# Side-chain swaps in a minibinder for an HNH endonuclease

The starting design is a helical, glutamate-rich minibinder of 71 residues, with no dependable placement on its target, an HNH endonuclease from Actinomycetota.

Target: MRRYVERVTKQRLHQPVFRSSVLRAYGRRCAVCAIAHGSLLDAAHIVPDSHELGEASVRNGLSLCKLHHAAFDSGIMGVRPDLTVQIRRDILEEVDGPMLRHGLQARHAQSLMVVPSRRAERPDTSLLSVAYERFTSRQAMA

Starting binder: NLPEEMMKEFFKQDNLTEEEIINFLEDLIMYLIEKELADEEEIEEYIERFLELFDEYEEREERKRREEEEQ

Here is the predicted structure of the unmutated complex.
Amino acid sequence: MRRYVERVTKQRLHQPVFRSSVLRAYGRRCAVCAIAHGSLLDAAHIVPDSHELGEASVRNGLSLCKLHHAAFDSGIMGVRPDLTVQIRRDILEEVDGPMLRHGLQARHAQSLMVVPSRRAERPDTSLLSVAYERFTSRQAMA
Amino acid sequence: NLPEEMMKEFFKQDNLTEEEIINFLEDLIMYLIEKELADEEEIEEYIERFLELFDEYEEREERKRREEEEQ
Repeated sequence: MRRYVERVTKQRLHQPVFRSSVLRAYGRRCAVCAIAHGSLLDAAHIVPDSHELGEASVRNGLSLCKLHHAAFDSGIMGVRPDLTVQIRRDILEEVDGPMLRHGLQARHAQSLMVVPSRRAERPDTSLLSVAYERFTSRQAMA
Repeated sequence: NLPEEMMKEFFKQDNLTEEEIINFLEDLIMYLIEKELADEEEIEEYIERFLELFDEYEEREERKRREEEEQ
């Protein structure tokens, strides 16, 4: 019974613990825009959980607000291994309201505003490379 | 500390089901996460402590069953 309870509990808590770890490491701020409200933040996987390299570790995580999380997952935004934000070219050419301009376009070619102060908790460079190659491939196909 | 006191109080009940045990731990850990009362290391320690108390509970419940069968 202990082994079953332990296994089921770990399975159910996997994502909440990942979120807790990632948000703490980033001071509960969005890595891209620094907004500091936990209800507006997600813990994004750099490499998806379904990928062979996708682990629930803080080095495979980014603390992102809802806008930047959606942009990251959909291929609108990428993060280079040197922690530079890249915005998809068609998005850079669009004209819209202040969230497009300041939330996405103005972030292009800028370093992340927030990274963990502890170097051991910063994004894994190899995982960022994997995710960035996916971003560039999707941009080429769009 | 309050989470350990809650765990001990929870295990004073008799005939707990696996679902009740799992749900209690999940609810406790989610509360600690949502209220920012524990970091990931502390959460792991609470889970381990909970499992220790669960082992003691199981031993107590098994002893009671043996005693009832002997009557």

All structures are computed, and each swap's effect is inferred from how the modelled interface is rated, without measurement. Every mutant is built on, and compared with, the template, the best design so far. Residues belong to the binder unless assigned to the target.

## I21V/I33K/D39N/E48D

What comes of swaps spread over helix 2, a loop and helix 3?

Prediction: The mutant underperforms in silico. Neither design settles into a reliable position, so contacts cannot explain why.

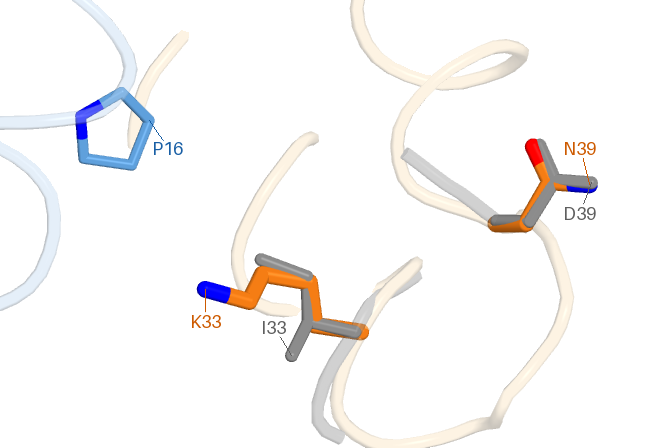
I33K and D39N near target P16, the old binder overlaid on the new pose, with old side chains gray, new ones orange and target residues blue. The close-ups each come from a single predicted structure, whose polar contacts are dashed; the text counts only contacts that most of the models share.

## E26T

What if a helix 2 glutamate becomes threonine?

Prediction: E26T is expected to enhance affinity and becomes the template. A credible pose appears, with T26 against target T9 and R12. A short, uncharged side chain may let the helix lie closer.

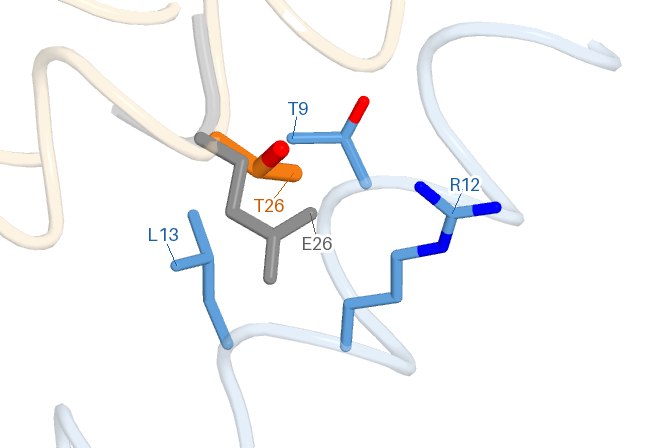
E26T with target T9, R12 and L13.

## L25N/E36D/I43D/L51K

How do three new polar residues and a shorter loop acid fare?

Prediction: They underperform badly in silico, and the pose becomes unreliable. In the template, L25 meets target T9, I43 grazes target V17, L51 lies against target R2 and E6, and E36 pairs with target R28. Losing nonpolar surface is a plausible cause, though no swap is isolated.

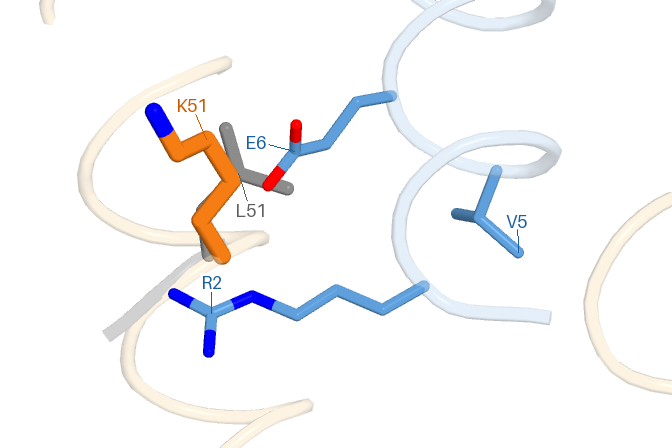
L51K with target R2, V5 and E6.

## N23D/E40P

What about an acid in helix 2 and a proline starting helix 3?

Prediction: The pair outperforms in silico and is carried forward. Position 23 trades a hydrogen bond with target R12 for a salt bridge. P40 rests against target S21 and R24, removing an acid near target E121, while E41 takes over E40's salt bridge to target R24. Proline suits a helix's first turn, but either swap could be responsible.

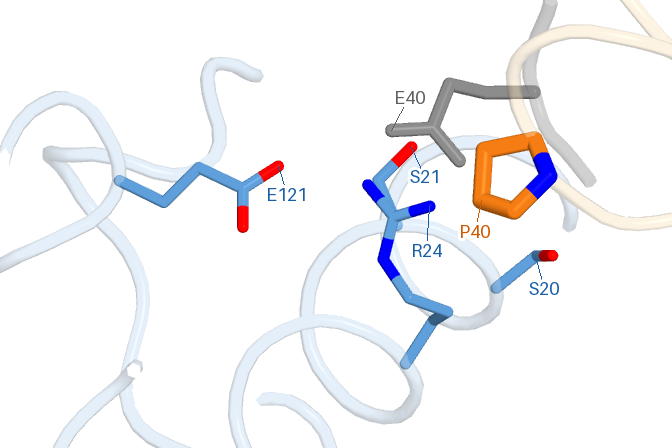
E40P with target S20, S21, R24 and E121.

## P40H/D55Q

What happens with histidine and glutamine in helix 3?

Prediction: Affinity is expected to fall. H40 hydrogen-bonds to target S21, but neutral Q55 gives up the salt bridge to target R2, and E41 loses its own to target R24. Those charge pairs may outweigh the new bond.

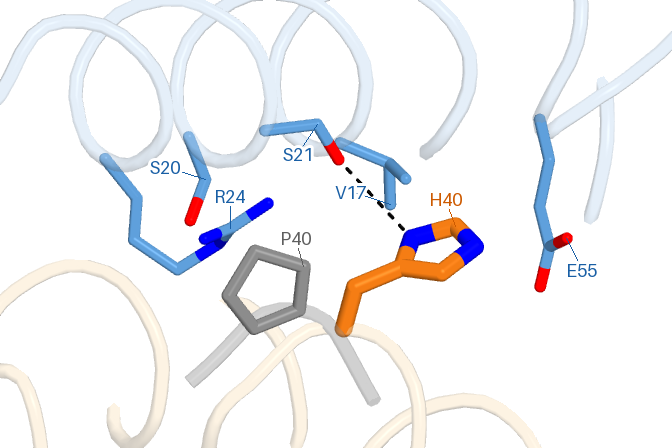
P40H with target V17, S20, S21 and R24.

## I21L

Does moving a branch on this helix 2 side chain matter?

Prediction: I21L performs about equally in silico, and the template stays. Leucine reaches target M1 as well as V5, but T26 and E41 lose contacts, perhaps cancelling the gain.

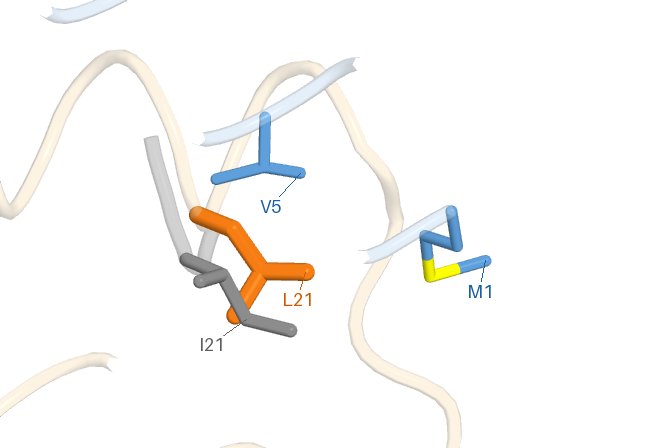
I21L with target M1 and V5.

## E18A/D23V/I33A/F54M

What follows three swaps in helix 2 and one in helix 3?

Prediction: This mutant underperforms in silico. A18 only skims target M1 and Y4, V23 cannot form a salt bridge with target R12, and A33 exchanges packing against target P16, V17 and S20 for a backbone hydrogen bond. M54 keeps phenylalanine's partners, so the other three are likelier causes.

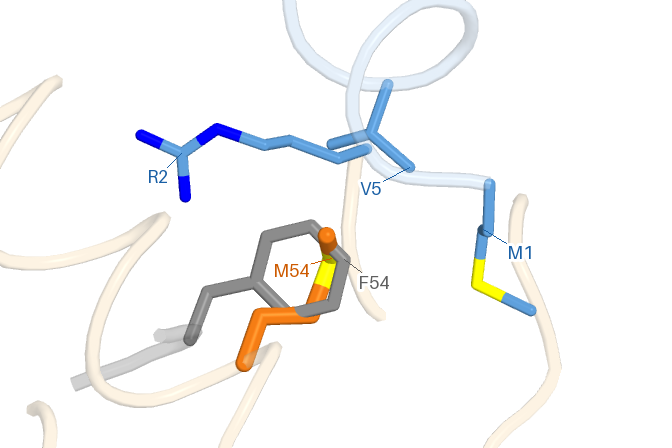
F54M with target M1, R2 and V5.

## E18D/M30I

How does helix 2 take two conservative swaps?

Prediction: They are expected to reduce affinity. The binder shifts: position 18 moves from target M1, Y4 and V5 to V17, and position 30 from target L13 and P16 to R2 and V5. Similar chemistry evidently need not preserve a pose.

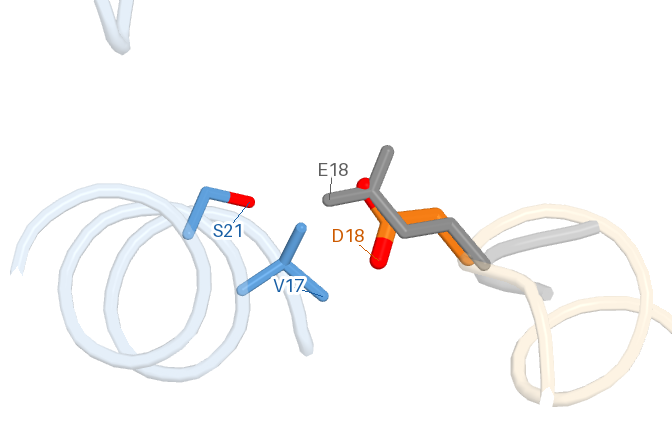
E18D with target V17 and S21, the old binder overlaid on the new pose.

## I29V/M30W

What if one helix 2 residue shrinks and its neighbour grows?

Prediction: The combination underperforms in silico. V29 still meets target L13, but W30 keeps only target P16, and I21, I22 and T26 lose contacts. The rigid ring may lever the helix away.

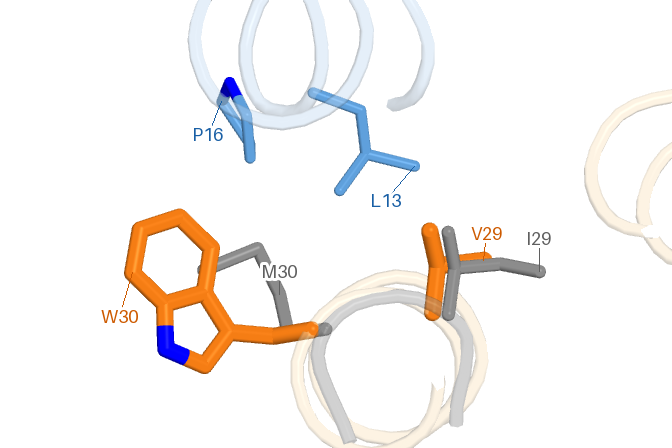
I29V and M30W with target L13 and P16.

## D27N/I33L/L51G/F54V

What do two similar replacements in helix 2 and two smaller ones in helix 3 bring?

Prediction: Together they are expected to enhance affinity, giving a new template. Position 27 still has no lasting partner, and L33 retains target P16, V17 and S20. G51 and V54 touch less than their predecessors, yet I47 gains target E6 and K10, and E34 pairs with target R19. Less bulk may let helix 3 settle, though the credit cannot be divided.

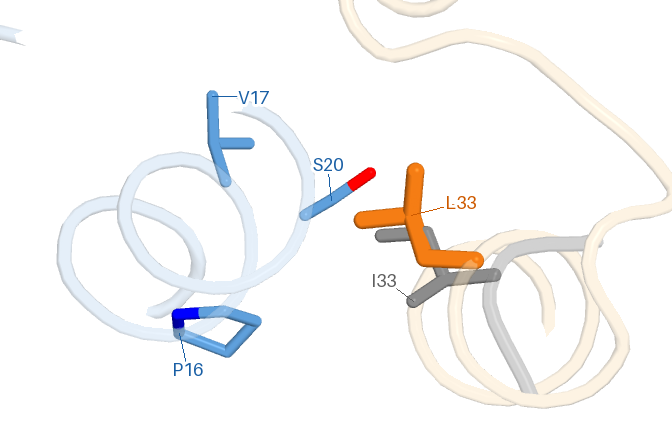
I33L with target P16, V17 and S20.

## D23N/L33I

What if two helix 2 positions return to their starting residues?

Prediction: The mutant underperforms by a wide margin in silico. The salt bridge to target R12 reverts to a hydrogen bond, I33 holds only target P16, and E34 and E41 lose their salt bridges. Charge at 23, shape at 33 or both seem important in this template.

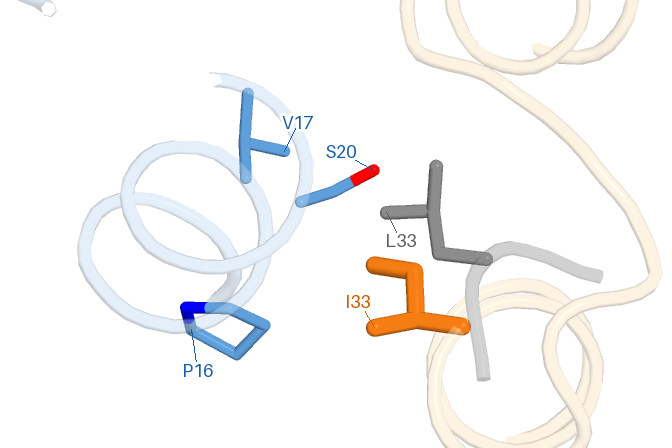
L33I with target P16, V17 and S20.

## I22A/I43V

What comes of trimming an isoleucine in each of helices 2 and 3?

Prediction: This pair outperforms in silico and becomes the template. A22 keeps target V8 while releasing Y4, V5 and R12, and position 43 goes from brushing target L13 to resting against V17. I21 gains target M1 and E34 pairs with target R28, suggesting that smaller side chains improve the overall fit.

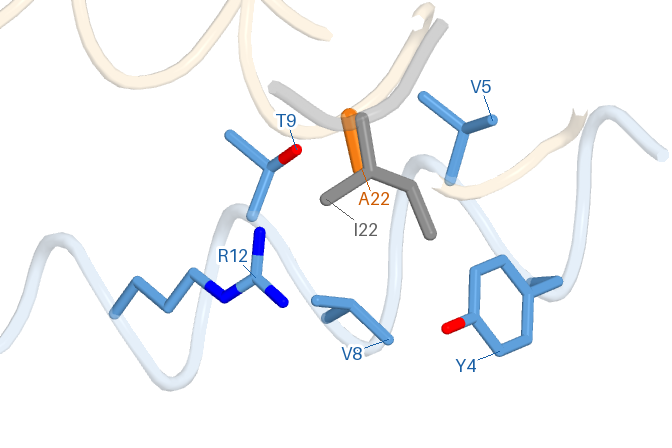
I22A with target Y4, V5, V8, T9 and R12.

## E18R

How does a charge reversal early in helix 2 fare?

Prediction: E18R is expected to reduce affinity sharply. Glutamate lies against target M1 and Y4 and hydrogen-bonds to that methionine's backbone, whereas arginine leaves no trustworthy pose. A positive charge probably suits this arginine-rich end of the target poorly.

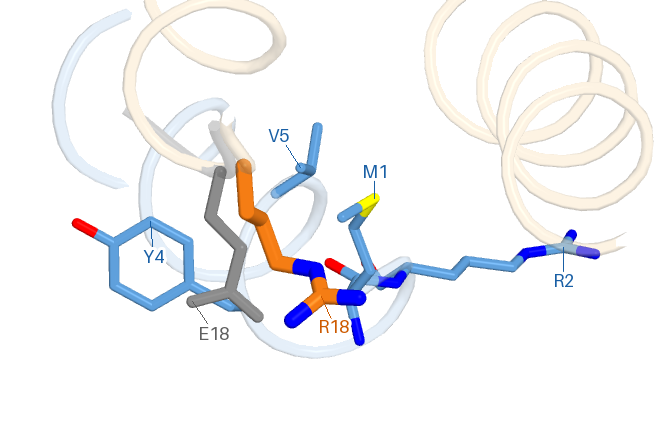
E18R with target M1, R2, Y4 and V5, the mutant overlaid on the template's pose.

## E19Y

And an aromatic ring one position along?

Prediction: Expected affinity is essentially unchanged, so E19 stays. Tyrosine makes fuller contact with target Y4 than glutamate does, but this spot appears to be peripheral.

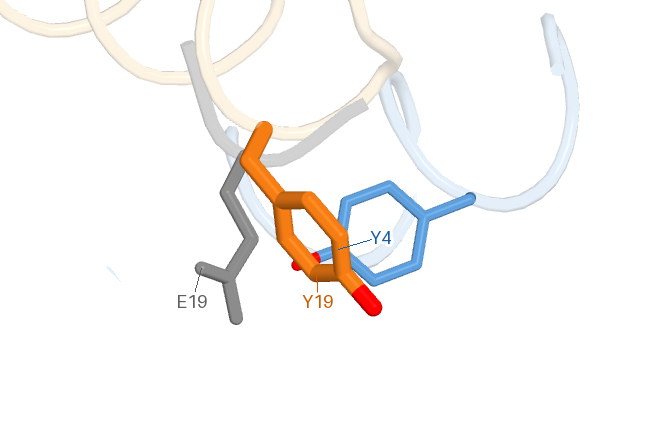
E19Y with target Y4.

## I29R

What does arginine do in the middle of helix 2?

Prediction: It underperforms severely in silico. I29 sits against target L13, while R29 finds no consistent partner and the binder docks differently. Burying a charge against leucine is probably too costly.

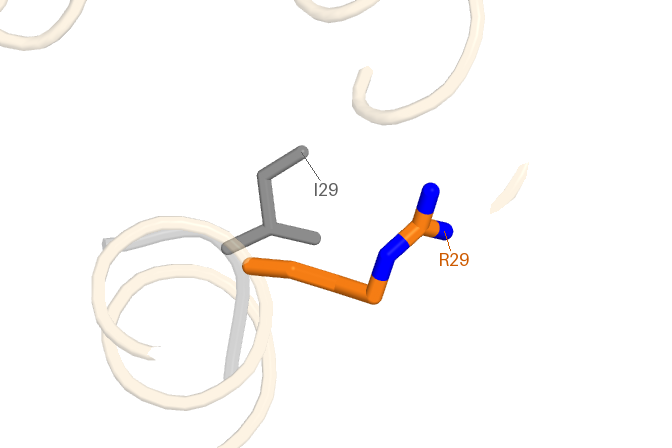
I29R, with the old binder overlaid on the new pose.

## L33E

What about an acid late in helix 2?

Prediction: A large drop in affinity is expected. Leucine covers target P16, V17 and S20, and with glutamate the placement becomes uncertain. This largely nonpolar patch likely cannot compensate a buried charge.

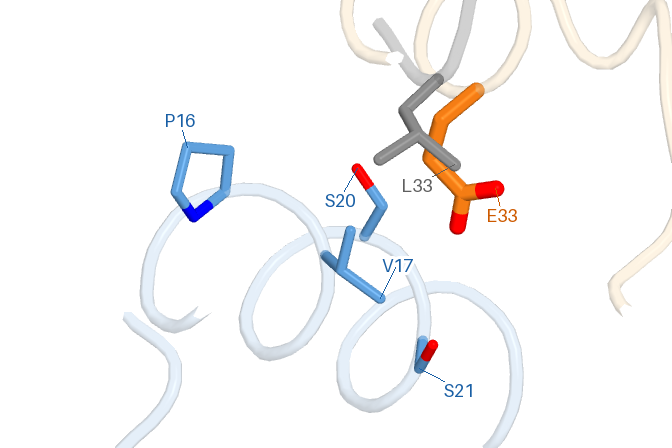
L33E with target P16, V17, S20 and S21.

## G51M

What if the helix 3 glycine gains a long side chain?

Prediction: G51M greatly underperforms in silico. Where glycine only brushes target R2 and E6, methionine presses against both and V5, but distant L33 loses target S20 and E34 loses its salt bridges to target R19 and R28. Bulk here may tilt this template, although earlier ones accommodate leucine.

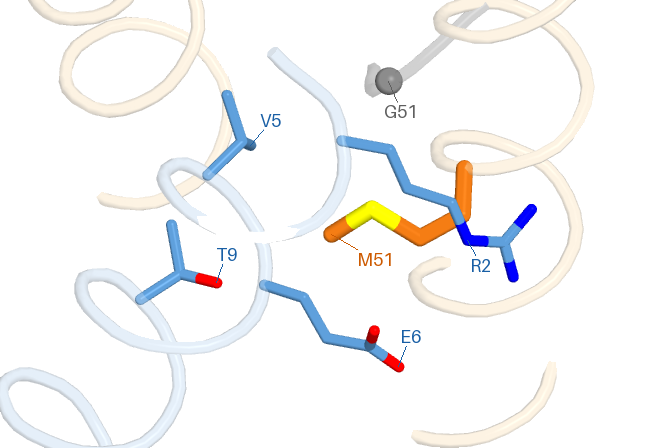
G51M with target R2, V5, E6 and T9.

## What the target wants

The best design carries I22A/N23D/E26T/D27N/I33L/E40P/I43V/L51G/F54V. It far outperforms the start in silico, with a confidently modelled interface.

Final binder: NLPEEMMKEFFKQDNLTEEEIADFLTNLIMYLLEKELADPEEVEEYIERFGELVDEYEEREERKRREEEEQ

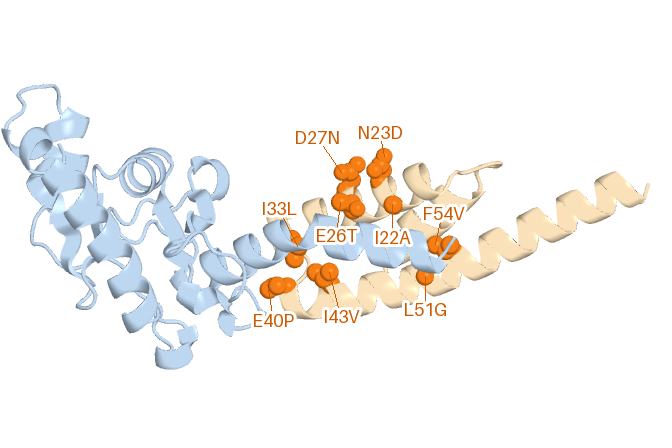
The final complex, target pale blue and binder pale orange, with side chains that differ from the start as orange spheres.

The predictions favor a mostly nonpolar strip along the target's N-terminal helical region. From helix 2, I21 meets target M1 and V5, L25 target T9, I29 target L13, M30 target P16, and L33 target P16, V17 and S20. From helix 3, V43 meets target V17, I47 target E6, T9 and K10, and F50 target V5.

Around that strip they favor acids facing the target's basic residues: D23 with R12, E34 with R19 and R28, E36 with R28, D39 and E41 with R24, E44 with K10, and D55 with R2. Glutamate is also preferred at 18, beside target M1.

Compact residues are favored at 22, 26, 40, 43, 51 and 54, although only 26 and 51 are tested singly. The modelled results argue against charge at 29 or 33, arginine at 18, and local packing gains, as with G51M, that cost contacts elsewhere.